# Fitting a nanobody to a flavohemoprotein globin domain

An aspartate stands out among the nonpolar side chains of this largely helical site on the target, the globin domain of Oceanobacillus iheyensis flavohemoprotein.

Target sequence: VLLDKKTTEIIKATVPVLKEHGEAITKHFYKILLENNPELKNVFNQTNQRKGAQSKALANTVYAAAANIEKLEEILPHVKQIAHKHVSLNIKPEQYPIVGKYLLIAIKEVLGDAATDEIIEAWEKAYFVIADIFISVEK

Starting nanobody: QLQLVESGGGLVQAGGSLRLSCTASGSIHVMGWFRQGPGKEREFVAVIYRFLGNTYYVDSVKGRFTISRDNAKNTLYLQMNSLKSEDTAVYYCAAYSFLEPDLYYWGKGTRVTVSS

The predicted pose of the binder on its target:
Amino acid sequence: VLLDKKTTEIIKATVPVLKEHGEAITKHFYKILLENNPELKNVFNQTNQRKGAQSKALANTVYAAAANIEKLEEILPHVKQIAHKHVSLNIKPEQYPIVGKYLLIAIKEVLGDAATDEIIEAWEKAYFVIADIFISVEK
Amino acid sequence: QLQLVESGGGLVQAGGSLRLSCTASGSIHVMGWFRQGPGKEREFVAVIYRFLGNTYYVDSVKGRFTISRDNAKNTLYLQMNSLKSEDTAVYYCAAYSFLEPDLYYWGKGTRVTVSS
Repeated sequence: VLLDKKTTEIIKATVPVLKEHGEAITKHFYKILLENNPELKNVFNQTNQRKGAQSKALANTVYAAAANIEKLEEILPHVKQIAHKHVSLNIKPEQYPIVGKYLLIAIKEVLGDAATDEIIEAWEKAYFVIADIFISVEK
Repeated sequence: QLQLVESGGGLVQAGGSLRLSCTASGSIHVMGWFRQGPGKEREFVAVIYRFLGNTYYVDSVKGRFTISRDNAKNTLYLQMNSLKSEDTAVYYCAAYSFLEPDLYYWGKGTRVTVSS
């Protein structure tokens, strides 16, 4: 069990809110990530850079993985679909912490008071579990 | 409040070994080592993830350095073998935390000097 039950419940309860504000979150995330980490433009520099497609794809993949975290724990040996999606994201293992940092900042800043410390802590835990899984599949 | 205490730095001849330690006062999902050589920017060295134990290294240290952690003791290690003069730097323990205003905790650093 990679996440406790309380964290999983918070994640499942908050995924709809994150998706509702998803465009605002991904737009803000893209802006602050690249302003503070310009070397990551190569990771997020693609033909769709005007629309922020790579950052939107990452955020949506994280939300989907988190919403199904119990199933991900159950299907770790059968991870071909997850590996395929991870390869399309092109994020290196040493980049996941900084990328996750700015995703969580963007969630907190867009949701304001609705993003309580408890919610942000839950998403931090989920993000790093998901990142660890993606890295494991890549090896 | 998170505290990071590094140790293990020192002077060593090229080809030698050192083991760095970093003790954290709390549980951290991802920890790593960075280094800053004379006149250079701080650079990534290694990272370790808590849940599955995945590690990753900058190319220049692969095969020579090993990062590990003891989750029960909240202690991060860097075993540095086959040291080269270009490994001379101040080595910093880093703890990734998104709940703090600074978003990163850094240790104060431990100096490693590799003589020819």

Numbering is sequential along each chain, with no antibody scheme. The aspartate is target D132, which hydrogen-bonds to binder F51, L52 and N54. All structures here are computed, so every binding effect is a prediction rather than a measurement. Mutations are always in the binder, and each design builds on the best design so far.

## Design 1: N54->S + F98->L + L103->Y

Binder N54 bonds to target D132, F98 lies against a patch including target L104, E124 and F128, and L103 touches target K101. What happens to binding with these mutations?

Prediction: It probably stays level, so the starting design remains. Serine keeps the D132 bonds, L98 loses target F128, and Y103 trades target K101 for I98. Gains and losses may cancel.

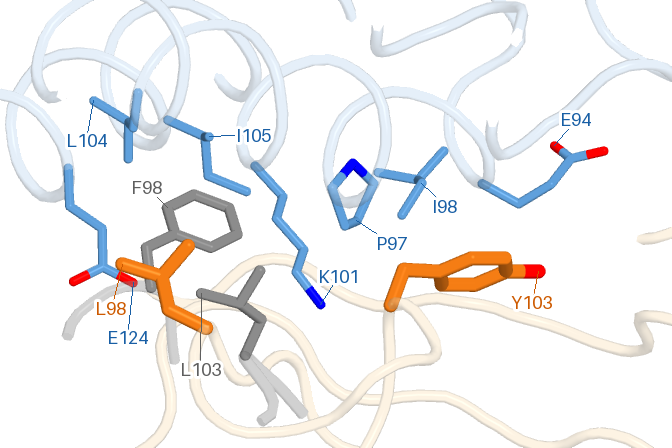
F98->L and L103->Y near target I98, K101 and E124, with old side chains gray, new ones orange and target residues blue. Throughout, dashed lines are the polar contacts of just the one model drawn; the text goes by what most predictions agree on, which may be fewer bonds.

## Design 2: L52->N

Binder L52 rests against target D132 and I133. Does asparagine raise, lower or preserve binding?

Prediction: It lowers binding and is dropped. N52 adds hydrogen bonds to target S136 and the D132 backbone but leaves I133. Those bonds may not repay the cost of stripping water from an amide.

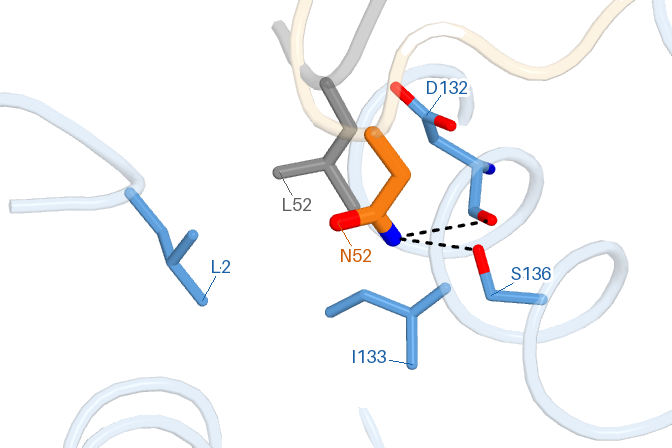
L52->N beside target D132, I133 and S136.

## Design 3: H29->L

Binder H29 touches target K125 and F128. True or false: leucine here would outperform the best design so far?

Prediction: False, the two would tie, and histidine stays. L29 exchanges target K125 for E124 and keeps F128, which may be enough to match histidine.

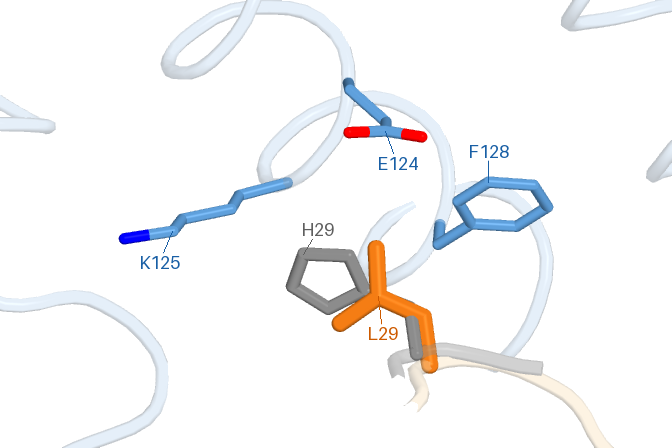
H29->L with target E124, K125 and F128.

## Design 4: Y49->F + N54->S + F98->L

Binder Y49 hydrogen-bonds to the target P93 backbone, N54 to target D132, and the F98 backbone to target E124. True or false: this variant binds less tightly?

Prediction: False; binding is roughly equal, and nothing is kept. Lacking a hydroxyl, F49 loses the P93 bond, while S54 holds D132 and L98 adds target P97 and Y127, perhaps compensating.

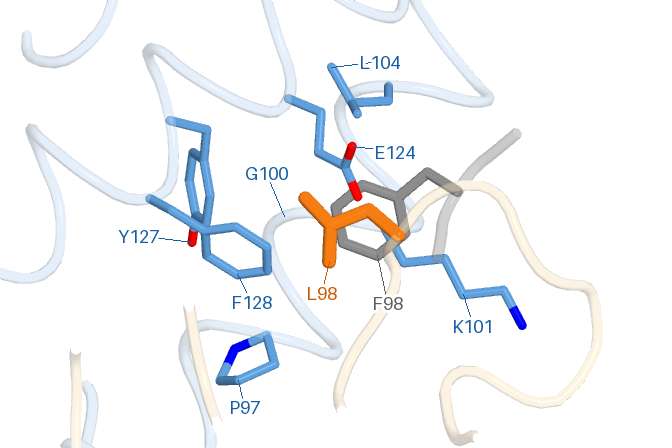
F98->L among target P97, L104, Y127 and F128.

## Design 5: T55->Q + D102->K + Y104->F

Binder T55 grazes target K139, D102 grazes target K101, and Y104 has no lasting contact. Would these mutations help or hurt?

Prediction: Neither, really, so they are set aside. F104 reaches target I98, while Q55 and K102 find no steady partner, suggesting that those two positions are peripheral.

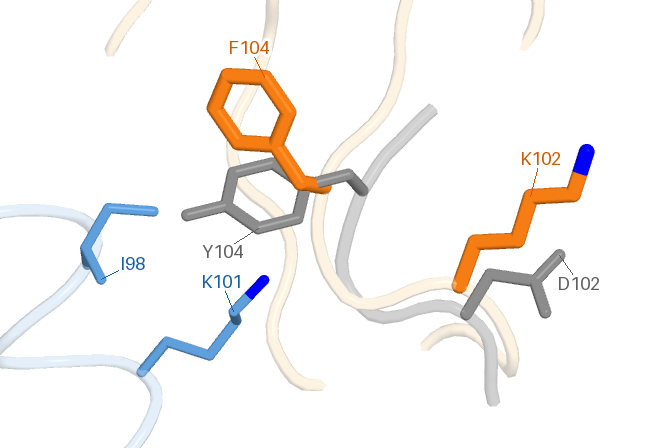
Y104->F and D102->K near target I98 and K101.

## Design 6: H29->Y

Binder H29 lies against target K125 and F128. What happens to binding with tyrosine here?

Prediction: It probably improves slightly, and Y29 is carried forward. Tyrosine keeps both contacts and adds target E124, so its larger ring plausibly covers more of the helix.

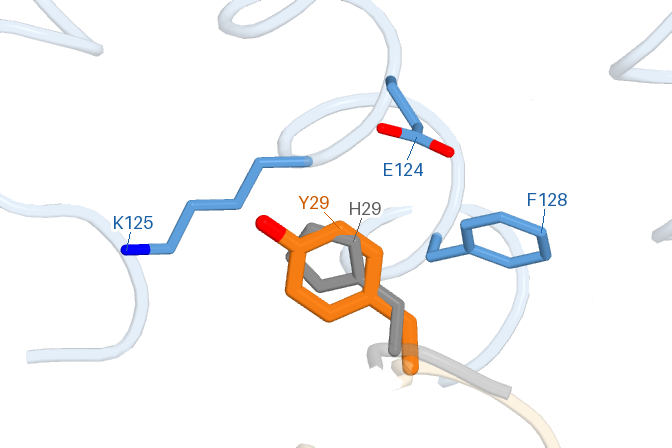
H29->Y beside target E124, K125 and F128.

## Design 7: Y96->E

Binder Y96 sits on target P97. Does glutamate raise, lower or preserve binding?

Prediction: It lowers binding sharply, so tyrosine stays. The complex cannot be modelled reliably, leaving the new contacts unknown. A likely problem is a charge placed against nonpolar proline, near acidic target E124.

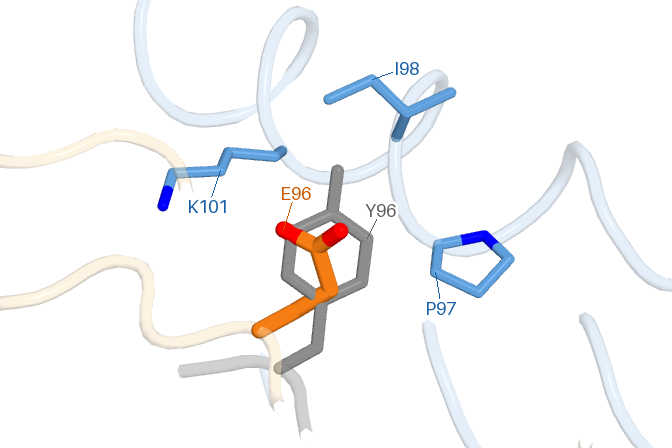
Y96->E with target P97, I98 and K101.

## Design 8: N54->S + F98->L + P101->E

Binder N54 now bonds to target D132, S136 and K139, F98 covers the patch around target L104, and P101 brushes target K101. True or false: this variant would outperform the best design so far?

Prediction: True, it would, and all three mutations are kept. S54 concentrates its bonds on D132, and L98 adds target P97. E101 only brushes the lysine, though their opposite charges may attract. No single mutation can take the credit, since the earlier ties containing S54 and L98 differ in other ways too.

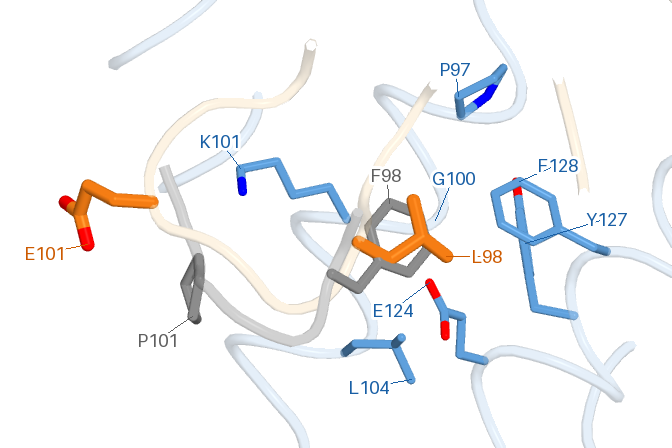
F98->L and P101->E near target P97, K101 and L104.

## Design 9: L99->Y

Binder L99 contacts target I120, E121 and E124. True or false: the tyrosine variant binds less tightly?

Prediction: False; binding is about equal, and leucine remains. Y99 merely skims I120, while binder T55 gains a bond to target K139. Either the lost packing matters little or that bond may offset it.

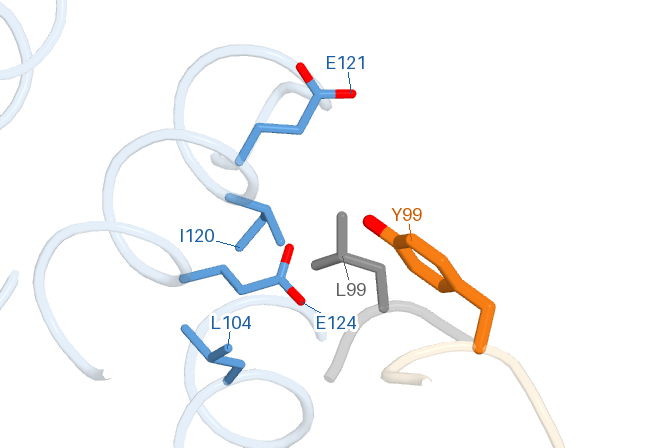
L99->Y beside target I120, E121 and E124.

## Design 10: L52->G

Binder L52 touches target I133 and D132, bonding to the latter through its backbone. Would glycine help or hurt?

Prediction: Neither, really, and leucine stays. The packing disappears but the backbone bond survives. Apparently, having no side chain here costs less than having an unsuitable one such as asparagine.

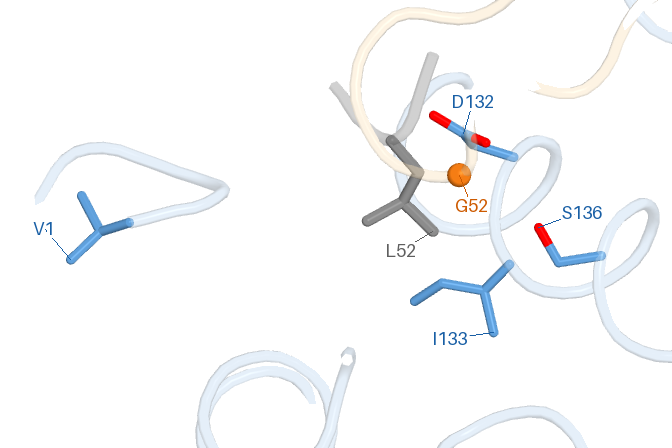
L52->G near target D132, I133 and S136.

## Design 11: Y29->P + V30->M + Y96->Q

Binder Y29 spans target E124, K125 and F128, V30 meets target F128, and Y96 meets target P97. What happens to binding when all three change?

Prediction: It probably deteriorates greatly, and the set is discarded. P29 retains only F128, M30 adds P97, and Q96 moves from P97 to F128. Losing both aromatic rings or constraining the loop with proline could be responsible, but the effects cannot be separated.

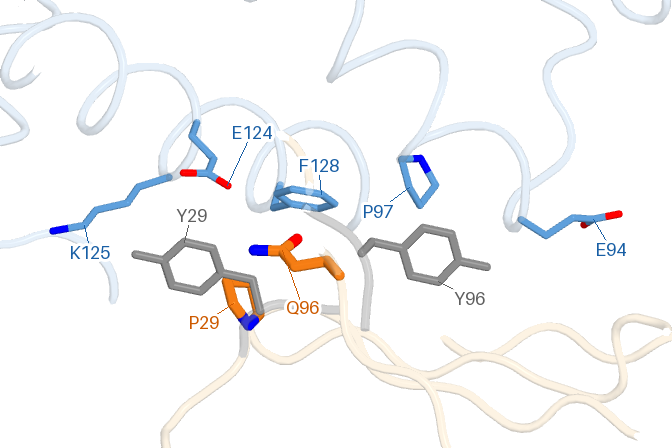
Y96->Q and Y29->P with target P97, K125 and F128.

## Design 12: Y96->I

Binder Y96 leans on target P97. Does isoleucine raise, lower or preserve binding?

Prediction: It preserves binding, and tyrosine is retained. I96 still touches the proline. Set beside the glutamate result, this suggests that nonpolar surface matters more here than the ring itself.

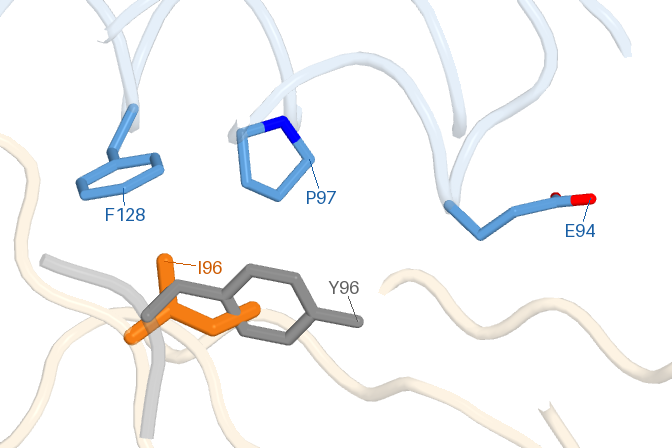
Y96->I near target E94, P97 and F128.

## Design 13: L103->G

Binder L103 lies across target P97, I98 and K101. True or false: glycine here would outperform the best design so far?

Prediction: True, it would, and G103 is carried forward. Glycine hardly reaches the target, but binder V30 gains target P97, and binder Y96 now touches and hydrogen-bonds to target E124. Removing bulk may let these neighbors settle more favorably.

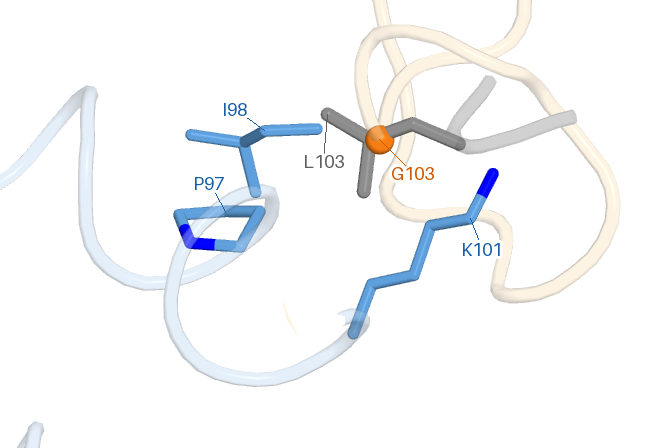
L103->G beside target P97, I98 and K101.

## Design 14: L52->M

Binder L52 now nestles against target L2, D132 and I133. True or false: the methionine variant binds less tightly?

Prediction: True, far less tightly, so leucine stays. M52 trades target L2 for S136, and binder Y29 leaves target E124 and K125. The longer chain may disturb the fit, but Y29 also shifts in the tolerated glycine variant, so the contacts do not explain a loss this large.

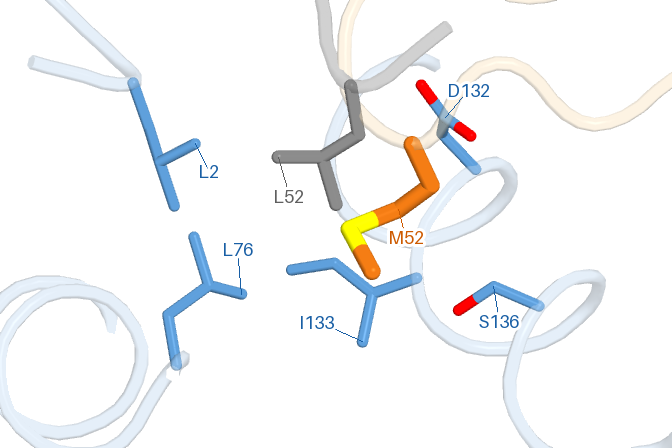
L52->M among target L2, D132, I133 and S136.

## Design 15: V30->P + Y96->E + E100->G

Binder V30 and Y96 share target P97 and F128, with Y96 also bonding to target E124. The binder E100 backbone bonds to target K101. Would these mutations help or hurt?

Prediction: They hurt badly, and none is kept. G100 preserves its backbone bond, but P30 loses steady contact and E96 loses E124. Repulsion between those glutamates would fit design 7, although the other mutations may contribute.

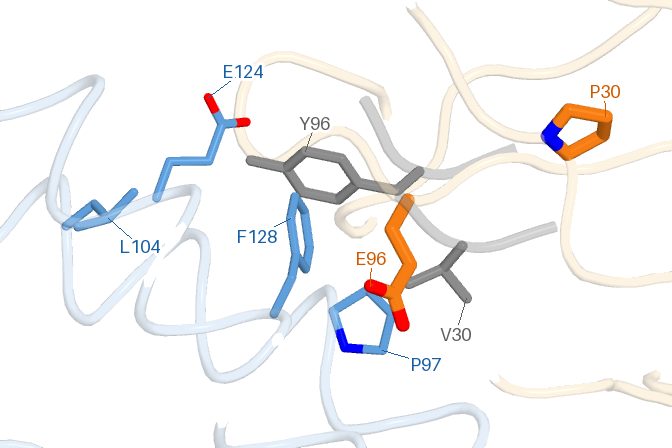
Y96->E and V30->P near target P97, E124 and F128.

## Design 16: Y104->H

Binder Y104 now rests on target P97 and bonds to the target E94 backbone. What happens to binding with histidine here?

Prediction: It probably deteriorates, so tyrosine remains. H104 makes no stable contact, and the binder shifts on the target. The shorter side chain presumably cannot reach as far as the tyrosine hydroxyl.

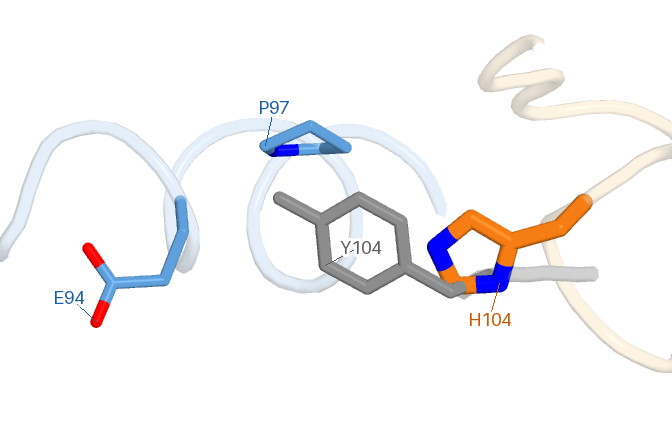
Y104->H with target E94 and P97.

## Design 17: V30->L

Binder V30 touches target P97 and F128. Does leucine raise, lower or preserve binding?

Prediction: It lowers binding and is dropped. L30 keeps both partners, while binder F51 loses target K125. The contacts explain little, though the extra bulk may crowd a snug space.

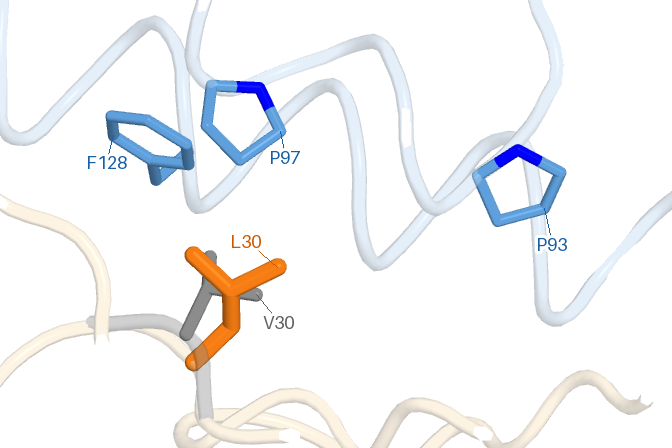
V30->L beside target P93, P97 and F128.

## Design 18: S54->Y

Binder S54 bonds to the side chain and backbone of target D132 and touches target I135. True or false: tyrosine here would outperform the best design so far?

Prediction: False, it would fall far short, and serine stays. Y54 lies against target P93, I135 and S136 but loses the D132 bonds. Its ring likely carries the hydroxyl too far out to replace that of serine.

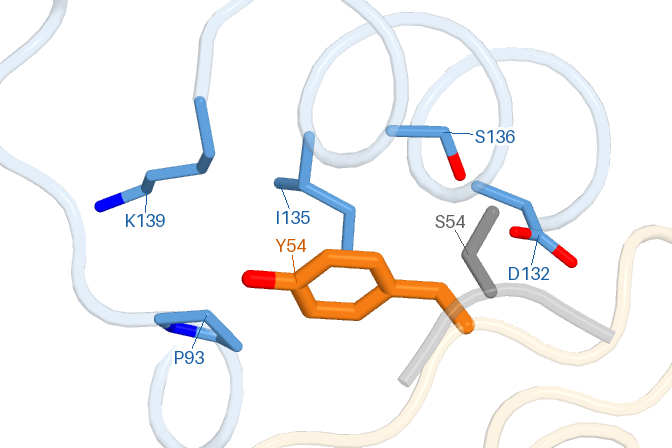
S54->Y near target P93, D132, I135 and S136.

## Design 19: Y29->D

Binder Y29 covers target E124, K125 and F128. True or false: the aspartate variant binds less tightly?

Prediction: True, and it is not kept. D29 only grazes K125 and F128. A short, charged side chain probably covers this surface less well than tyrosine, histidine or leucine, and target E124 may repel it.

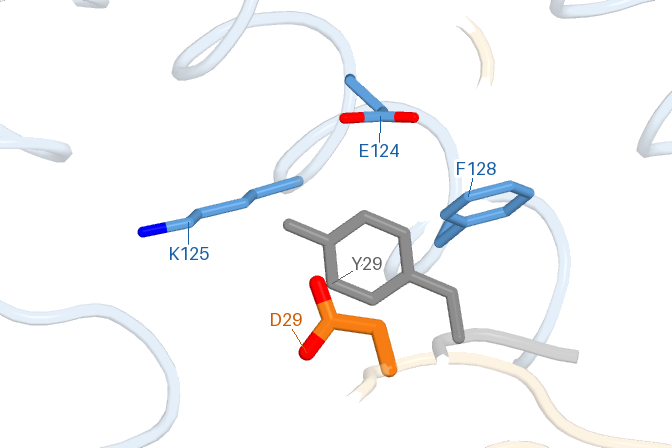
Y29->D with target E124, K125 and F128.

## What this target wants from a binder

The best design overall is design 13, carrying H29->Y + N54->S + F98->L + P101->E + L103->G. It is predicted to bind far better than the starting nanobody, and its interface is modelled with confidence.

Final sequence: QLQLVESGGGLVQAGGSLRLSCTASGSIYVMGWFRQGPGKEREFVAVIYRFLGSTYYVDSVKGRFTISRDNAKNTLYLQMNSLKSEDTAVYYCAAYSLLEEDGYYWGKGTRVTVSS

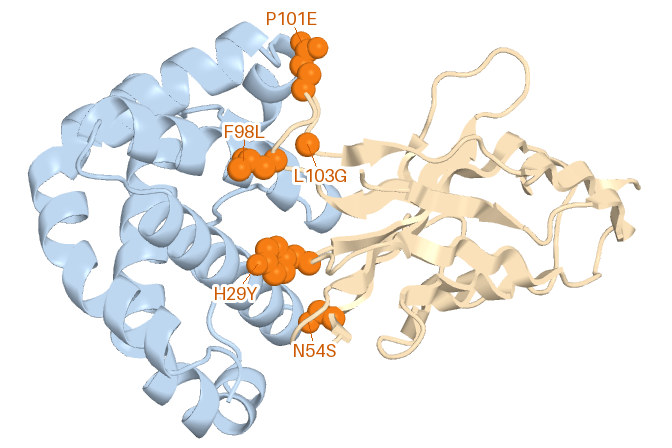
The final complex, with the target pale blue, the binder pale orange and side chains that differ from the start as orange spheres.

The predictions favor a binder that surrounds target D132 with hydrogen bonds, from the backbone at binder positions 51 and 52 and a small polar side chain at 54. They also favor nonpolar cover over target P97 and F128: tyrosine at binder position 29, compact valine at 30, and tyrosine or isoleucine at 96. Binder Y49 and Y104 add bonds to the target backbone, while glycine at 103 seems to give its neighbors room.

In the binder, the predictions argue against acidic residues at 29 or 96, leucine at 30, a bulky ring at 54 and histidine at 104. Position 52 accepts leucine or glycine, but asparagine and especially methionine are expected to weaken binding.